Interviewer: Which surface of the target, a GIY-YIG domain-containing protein, does this minibinder cover?

Designer: It covers an exposed strand edge and the helices beside it. The binder's first strand pairs with that edge, backbone to backbone, while its second helix lies across a largely hydrophobic patch. All structures and binding effects here are computed rather than measured, so they may be mistaken.

Interviewer: The target sequence is: MACHMFYTYILYSEKDKKQYIGYTSNLEKRYSEHVNGEVFATKGRLPVKLIFYEAFLEKDDSLRREKYFKTSPGKRSLKIMLKAYLDKQGSS

The 72-residue starting binder is: QNPLKKYDITFTLALDADGRVIKAVFRLRDKKGKVKEIPAADSVVRAFESGDLAEGVKLLRENAAEILAAAQ

The predicted pose of the binder on its target:
Amino acid sequence: MACHMFYTYILYSEKDKKQYIGYTSNLEKRYSEHVNGEVFATKGRLPVKLIFYEAFLEKDDSLRREKYFKTSPGKRSLKIMLKAYLDKQGSS
Amino acid sequence: QNPLKKYDITFTLALDADGRVIKAVFRLRDKKGKVKEIPAADSVVRAFESGDLAEGVKLLRENAAEILAAAQ
Repeated sequence: MACHMFYTYILYSEKDKKQYIGYTSNLEKRYSEHVNGEVFATKGRLPVKLIFYEAFLEKDDSLRREKYFKTSPGKRSLKIMLKAYLDKQGSS
Repeated sequence: QNPLKKYDITFTLALDADGRVIKAVFRLRDKKGKVKEIPAADSVVRAFESGDLAEGVKLLRENAAEILAAAQ
């Protein structure tokens, strides 16, 4: 049997050049909802791309990680981890 | 529910602007807190690079289960 996992994910908005940090138990479904304009927080920010995620066996670990990425230290950590991606988006 | 709770496993994936996977690793933690990094299977990386998210998620979950089973 495949493990059930919980996801902390990062979308990049090509419209505003900023990130969205989210949590889901079903990554494919949630990403489809974002892309289709069905998520209030991101429907005005389309198009979005999934550029990073972490998967966890425990829901609480995924939620804790989501909260961390929303803090100032967490956002700095994301910028470092995603530097190549973000630099290319801003270079032109 | 997680049937293989003896170990904790996490997965991290990051993409570059060209859609290539620049990081795809599992971290396997035992009860003593020792962590082992295990690269994701090539098939997992290829699915995510092709943009097939459903297949990528399916293969990632299968790869995690294989790693947990091998850790027994």

What does T12Y/L13M do in the binder's first strand?

Designer: Predicted binding is far weaker, so the start remains the parent sequence, the best design so far. There, T12 rests against target F52 and E54, and L13 pairs with the backbone of target Y53. The mutant cannot be placed reliably, and neither mutation can be blamed alone.

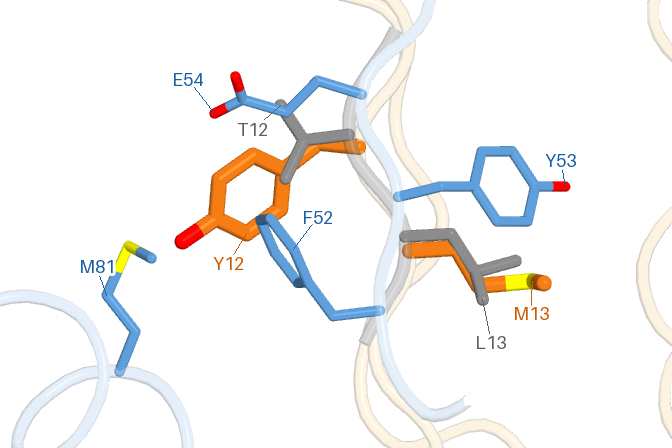
T12Y/L13M near target F52, Y53, E54 and M81, with old side chains gray, new ones orange and target residues blue. Dashes in these pictures mark polar contacts in a single prediction; some don't hold up in repeat predictions, and the text doesn't count them.

Interviewer: And L60P/A65S, in the second helix?

Designer: Computed binding goes down sharply. L60 lies against target Y53 and A65 grazes the target's N-terminus, but the mutant has no dependable bound position. Proline probably disrupts the helix, though its effect isn't isolated.

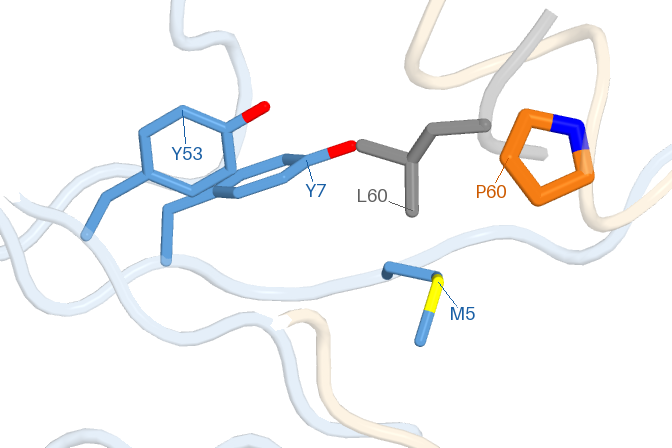
L60P laid onto the parent sequence's pose, near target M5, Y7 and Y53.

Interviewer: What about K5R, in the loop before the first strand?

Designer: Predicted binding is much stronger, and this becomes the parent sequence. Lysine only brushes target E58, whereas arginine forms a salt bridge with it and leans on target L57. The charge is the same, so arginine's reach and broader tip probably matter.

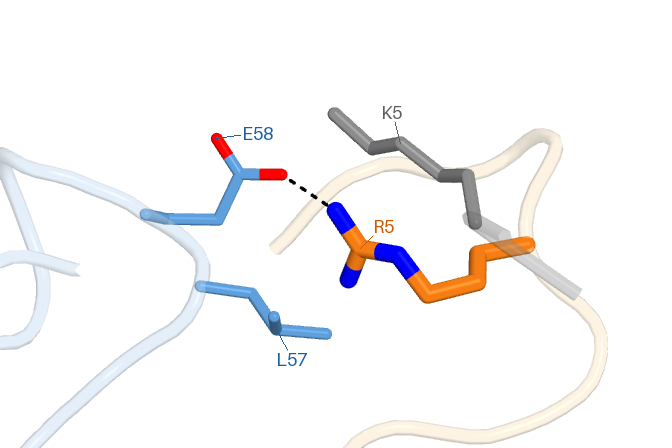
K5R beside target L57 and E58.

Interviewer: How does F11D/L15R fare?

Designer: The modelled interaction gets far weaker. In the parent sequence, these strand residues make backbone hydrogen bonds to target A55 and I51 and cover target Y53, A55 and I51. The mutant has no credible placement, plausibly because charges are costly to bury there.

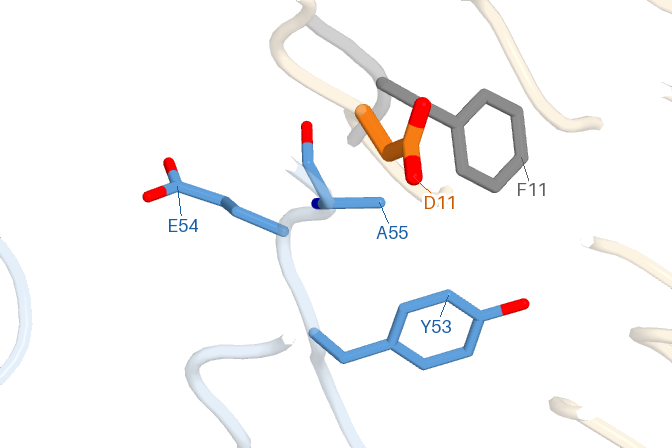
F11D laid onto the parent sequence's pose, near target Y53, E54 and A55.

Interviewer: What happens with L15I?

Designer: Predicted binding is greatly reduced. Leucine's backbone bond and close contact with target I51 give way to glancing contacts with target L50, I51 and Y85. In this sequence, even an isomer seems able to loosen the end of the strand pairing.

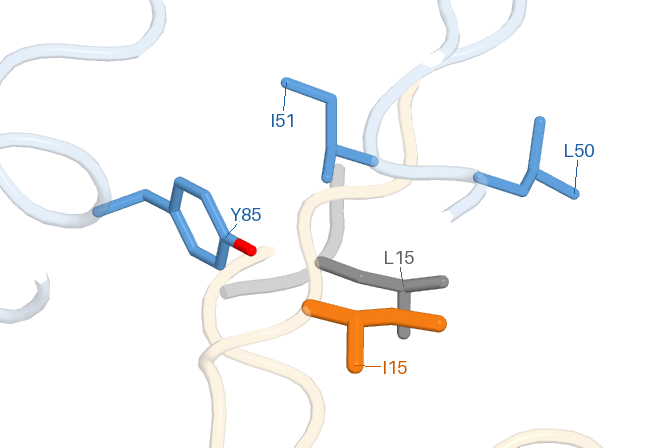
L15I near target L50, I51 and Y85.

Interviewer: And I22L, on the binder's second strand?

Designer: Predicted binding is essentially unchanged. Neither side chain keeps a lasting contact with the target. A tie leaves the parent sequence as it is.

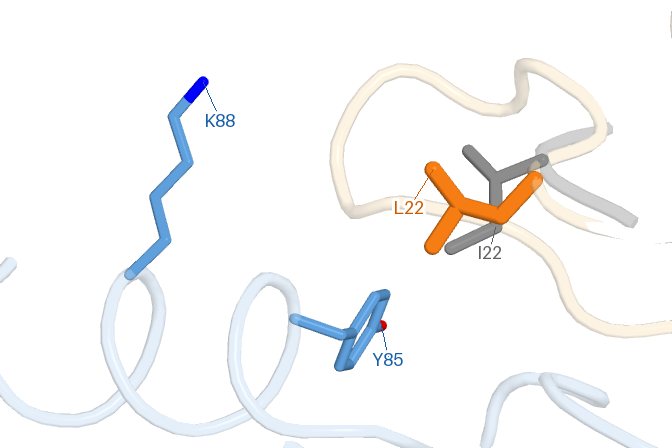
I22L with target Y85 and K88.

Interviewer: What about I22V?

Designer: Computed binding goes up, and V22 is carried forward. Unlike isoleucine, valine settles against target A84. Its smaller size may let this part of the binder approach the target helix.

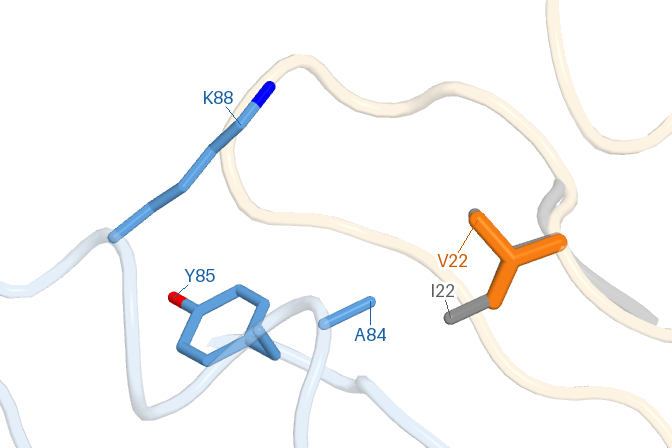
I22V with target A84, Y85 and K88.

Interviewer: What does L15V do?

Designer: Predicted binding is much weaker. The binder shifts, and residue 15 bonds to the backbone of target Y53 instead of I51, suggesting a slipped strand pairing. Binder R5 and I9 both leave target L57, and new helix contacts with target M5 and L57 apparently don't compensate.

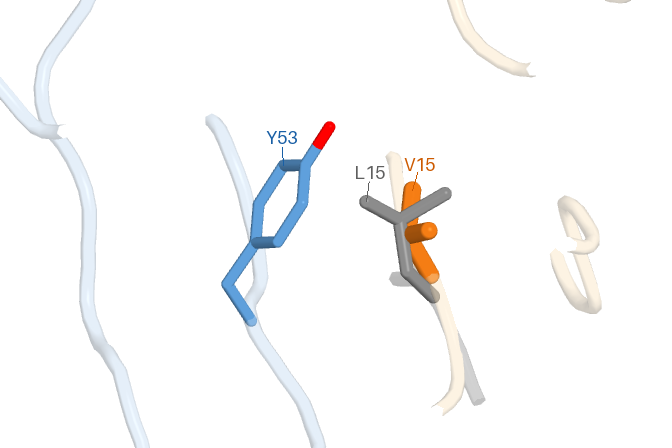
L15V near target Y53, with the old binder laid onto the new pose.

Interviewer: And I9R/A54Q?

Designer: Computed binding goes down steeply. R9 keeps isoleucine's contact with target L57, adds a backbone bond to it and forms a salt bridge with target E58. Q54 touches target E28, as alanine does. But binder R5 loses its hold on target L57 and E58, and binder A17 leaves target K88. The arginines may compete for one site, although A54Q could also contribute.

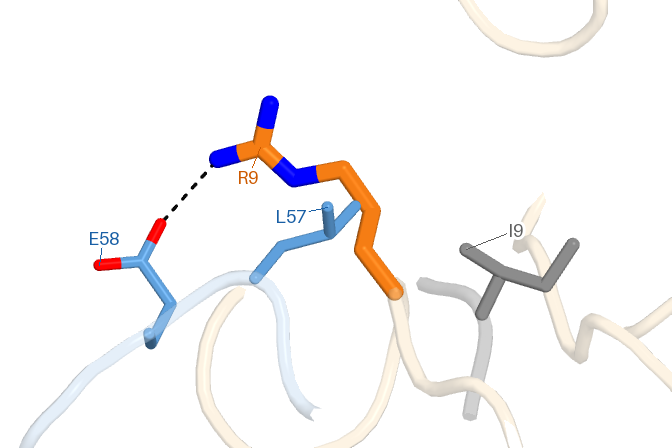
I9R beside target L57 and E58.

Interviewer: How about L60Q/N63Q, in the second helix?

Designer: Predicted binding is improved, and both mutations join the parent sequence. Q60 still lies against target Y53 and now hydrogen-bonds to it, while residue 63 has no stable contact either way. Elsewhere, binder V57 moves from target L27 to Y7 and Y53, and binder L68 reaches target L57. Binder A14 and L53 lose target F52 and E28, respectively. An amide suits tyrosine's polar tip, so Q60 is a plausible cause, but the mutations aren't separated.

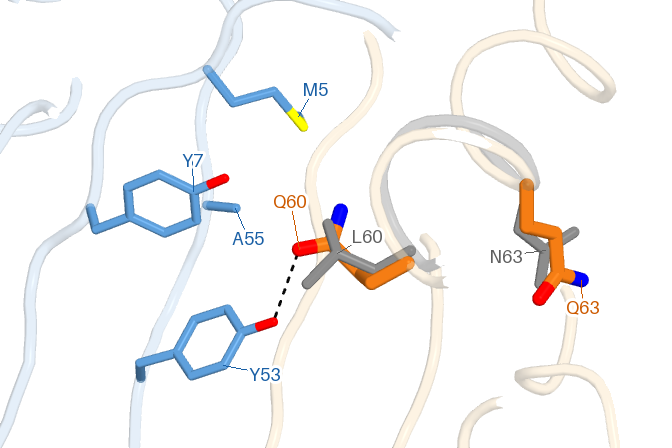
L60Q/N63Q with target M5, Y7, Y53 and A55.

Interviewer: What does V57E do on that helix?

Designer: The modelled interaction stays about as strong. Valine touches target Y7 and Y53, while glutamate touches target Y7 and L27 and hydrogen-bonds to the former. The cost of partly burying a charge may cancel that bond's benefit.

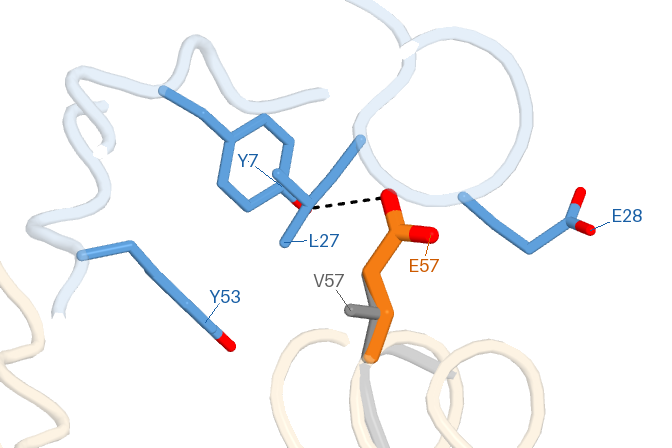
V57E among target Y7, L27, E28 and Y53.

Interviewer: And V57F?

Designer: Computed binding holds level. The ring leaves target Y7 and spreads over target L27, E28, L50 and Y53, while binder L53 loses target L27 and L50. It seems largely to take over a neighbour's surface.

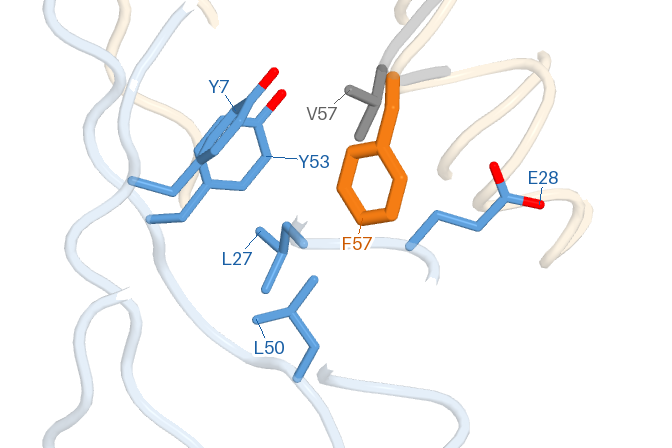
V57F among target Y7, L27, E28, L50 and Y53.

Interviewer: What about the combination D8N/V57F?

Designer: Predicted binding is again about the same. F57 covers the same patch, and binder L53 loses target L27. In the first strand, asparagine removes a negative charge near target D61 and only skims the surface, so that repulsion may cost little.

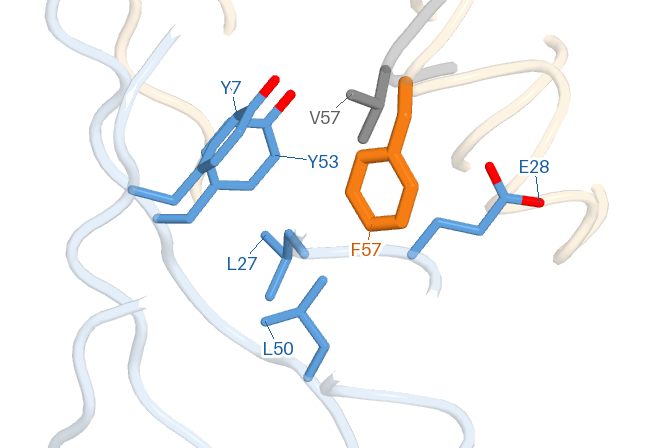
V57F, from D8N/V57F, with target Y7, L27, E28, L50 and Y53.

Interviewer: How does L15V behave in the current parent sequence?

Designer: This time predicted binding is roughly unchanged, and leucine stays. Valine preserves the backbone bond to target I51 and nestles against that residue. The parent sequence has gained L60Q/N63Q since the earlier L15V mutant, so those mutations may help hold the strand in register. A mutation's effect can depend on the sequence around it.

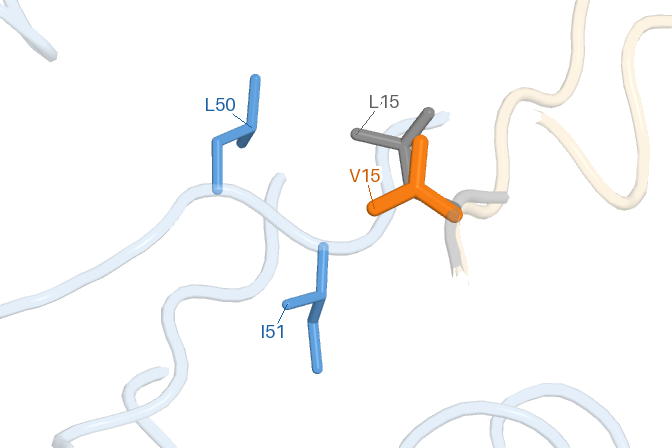
L15V beside target L50 and I51.

Interviewer: And L53Y, in the binder's second helix?

Designer: Computed binding hardly moves. Tyrosine keeps leucine's contacts with target Y31 and L50 but gives up target L27, which binder V57 picks up. That looks like an even exchange.

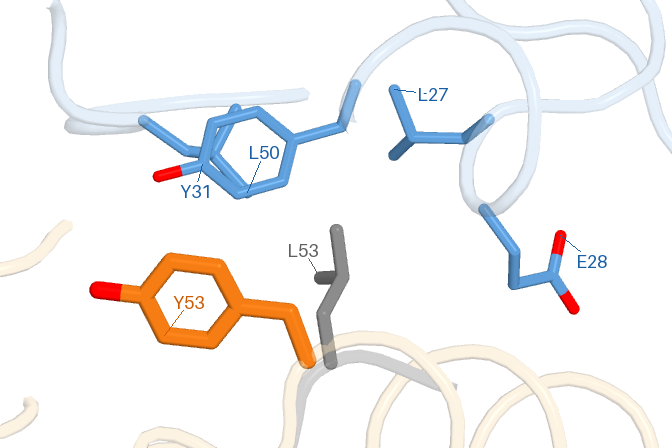
Binder L53Y near target L27, E28, Y31 and L50.

Interviewer: What comes of R5N/F48H?

Designer: The modelled interaction is about as strong as before. N5 loses arginine's contacts with target L57 and E58. In the first helix, H48 hydrogen-bonds to target Y53, replacing phenylalanine's nonpolar contact. Binder Q60 switches its hydrogen bond to target Y7, and binder V57 moves from target Y53 to L27. This rearrangement might offset losing arginine, but the pair leaves that unresolved.

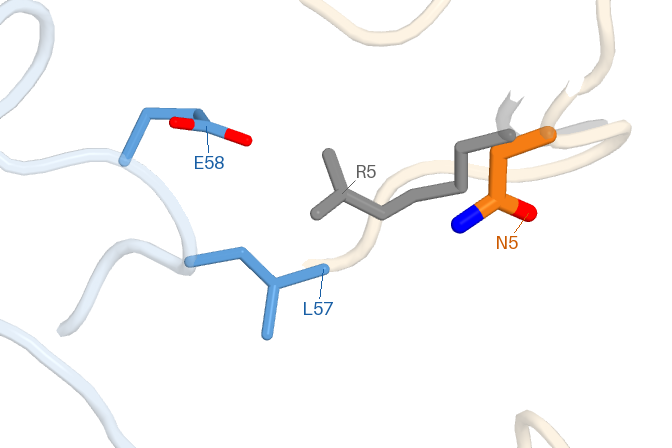
R5N near target L57 and E58.

Interviewer: And N2H, near the binder's N-terminus?

Designer: Predicted binding shows no real change. Either residue only grazes target E58, so this loop position appears to contribute little.

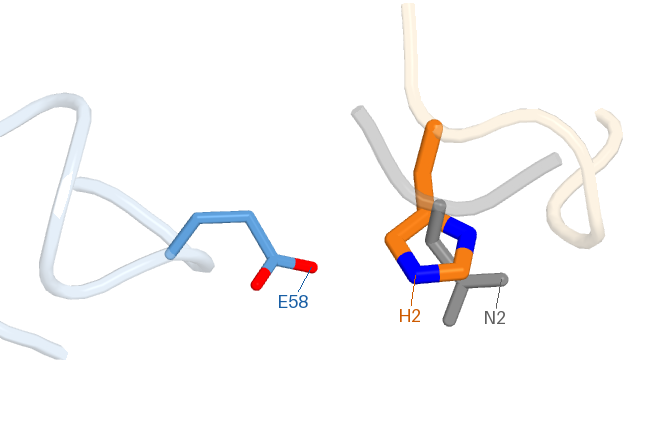
N2H near target E58.

Interviewer: What does D8E/A17E do?

Designer: Computed binding stays about level. E8 sits near like charges on target E58 as well as D61. In the loop, E17 keeps alanine's contacts with target Y85 and K88 and adds a backbone hydrogen bond to target K49, but binder D18 loses its salt bridge to target K88. Gains and losses may balance.

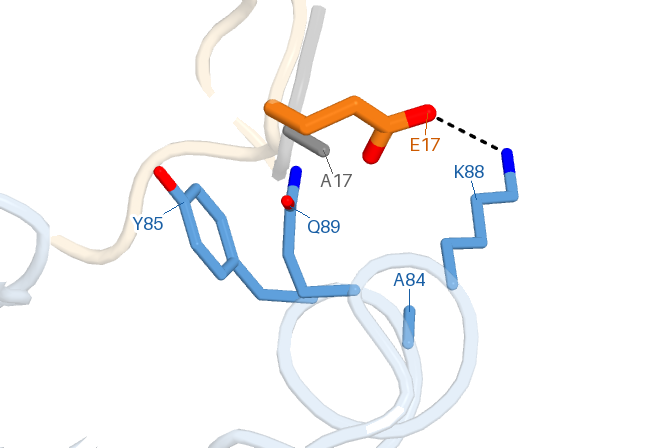
A17E with target A84, Y85, K88 and Q89.

Interviewer: And T10V, in the first strand?

Designer: Predicted binding is effectively unchanged. These similarly shaped side chains both rest on target F56, which suggests threonine's hydroxyl isn't needed.

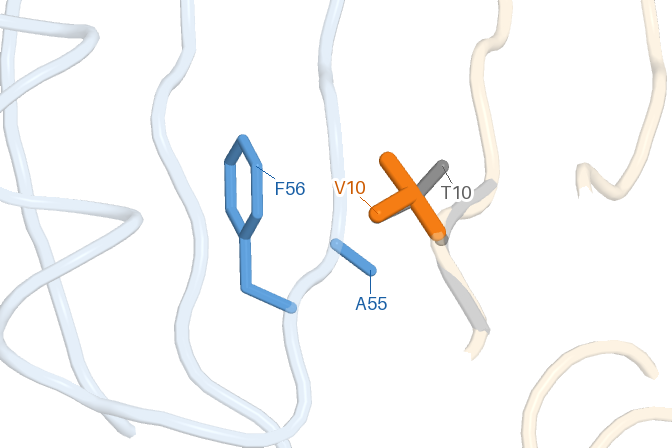
T10V beside target A55 and F56.

Interviewer: Which design comes out best overall?

Designer: The one carrying K5R/I22V/L60Q/N63Q. Its predicted binding is far stronger than the start's, and its interface is modelled with confidence.

Its sequence is: QNPLRKYDITFTLALDADGRVVKAVFRLRDKKGKVKEIPAADSVVRAFESGDLAEGVKLQREQAAEILAAAQ

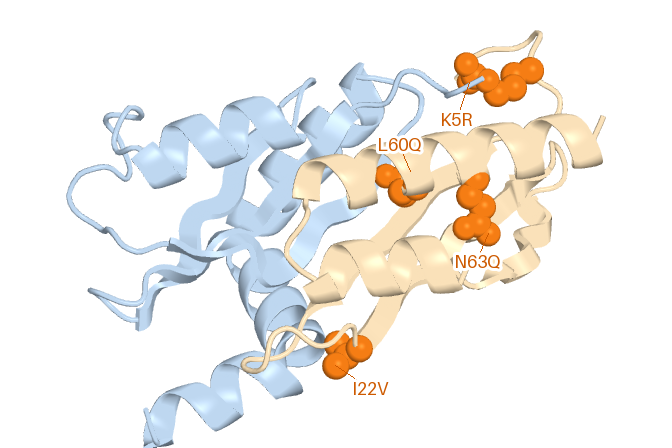
The whole final complex, with the target pale blue, the binder pale orange and side chains that differ from the start as orange spheres.

Interviewer: So what does this target want from a binder?

Designer: The predictions favor an intact strand pairing, with hydrophobic binder residues F11, L13 and L15 bonded to the backbone of target A55, Y53 and I51. Leucine is the safest choice at 15, where valine is tolerated in only one background. Flanking that strand, they favor arginine at binder position 5, reaching target L57 and E58, and a small valine at 22, although its contact with target A84 doesn't persist in the final model.

They also favor surrounding target Y53 with binder F48, V57 and a hydrogen-bonding Q60, which comes paired with Q63. A large, mostly nonpolar residue at binder position 53 covers target Y31 and L50. Binder positions 2, 8, 10 and 57 accept substitutions without a clear gain.

The cautions come from double mutants, so they are less certain. The predictions disfavor charges at binder positions 11 and 15, the T12Y/L13M pair, proline in the second helix, and an arginine at 9 that may compete with R5.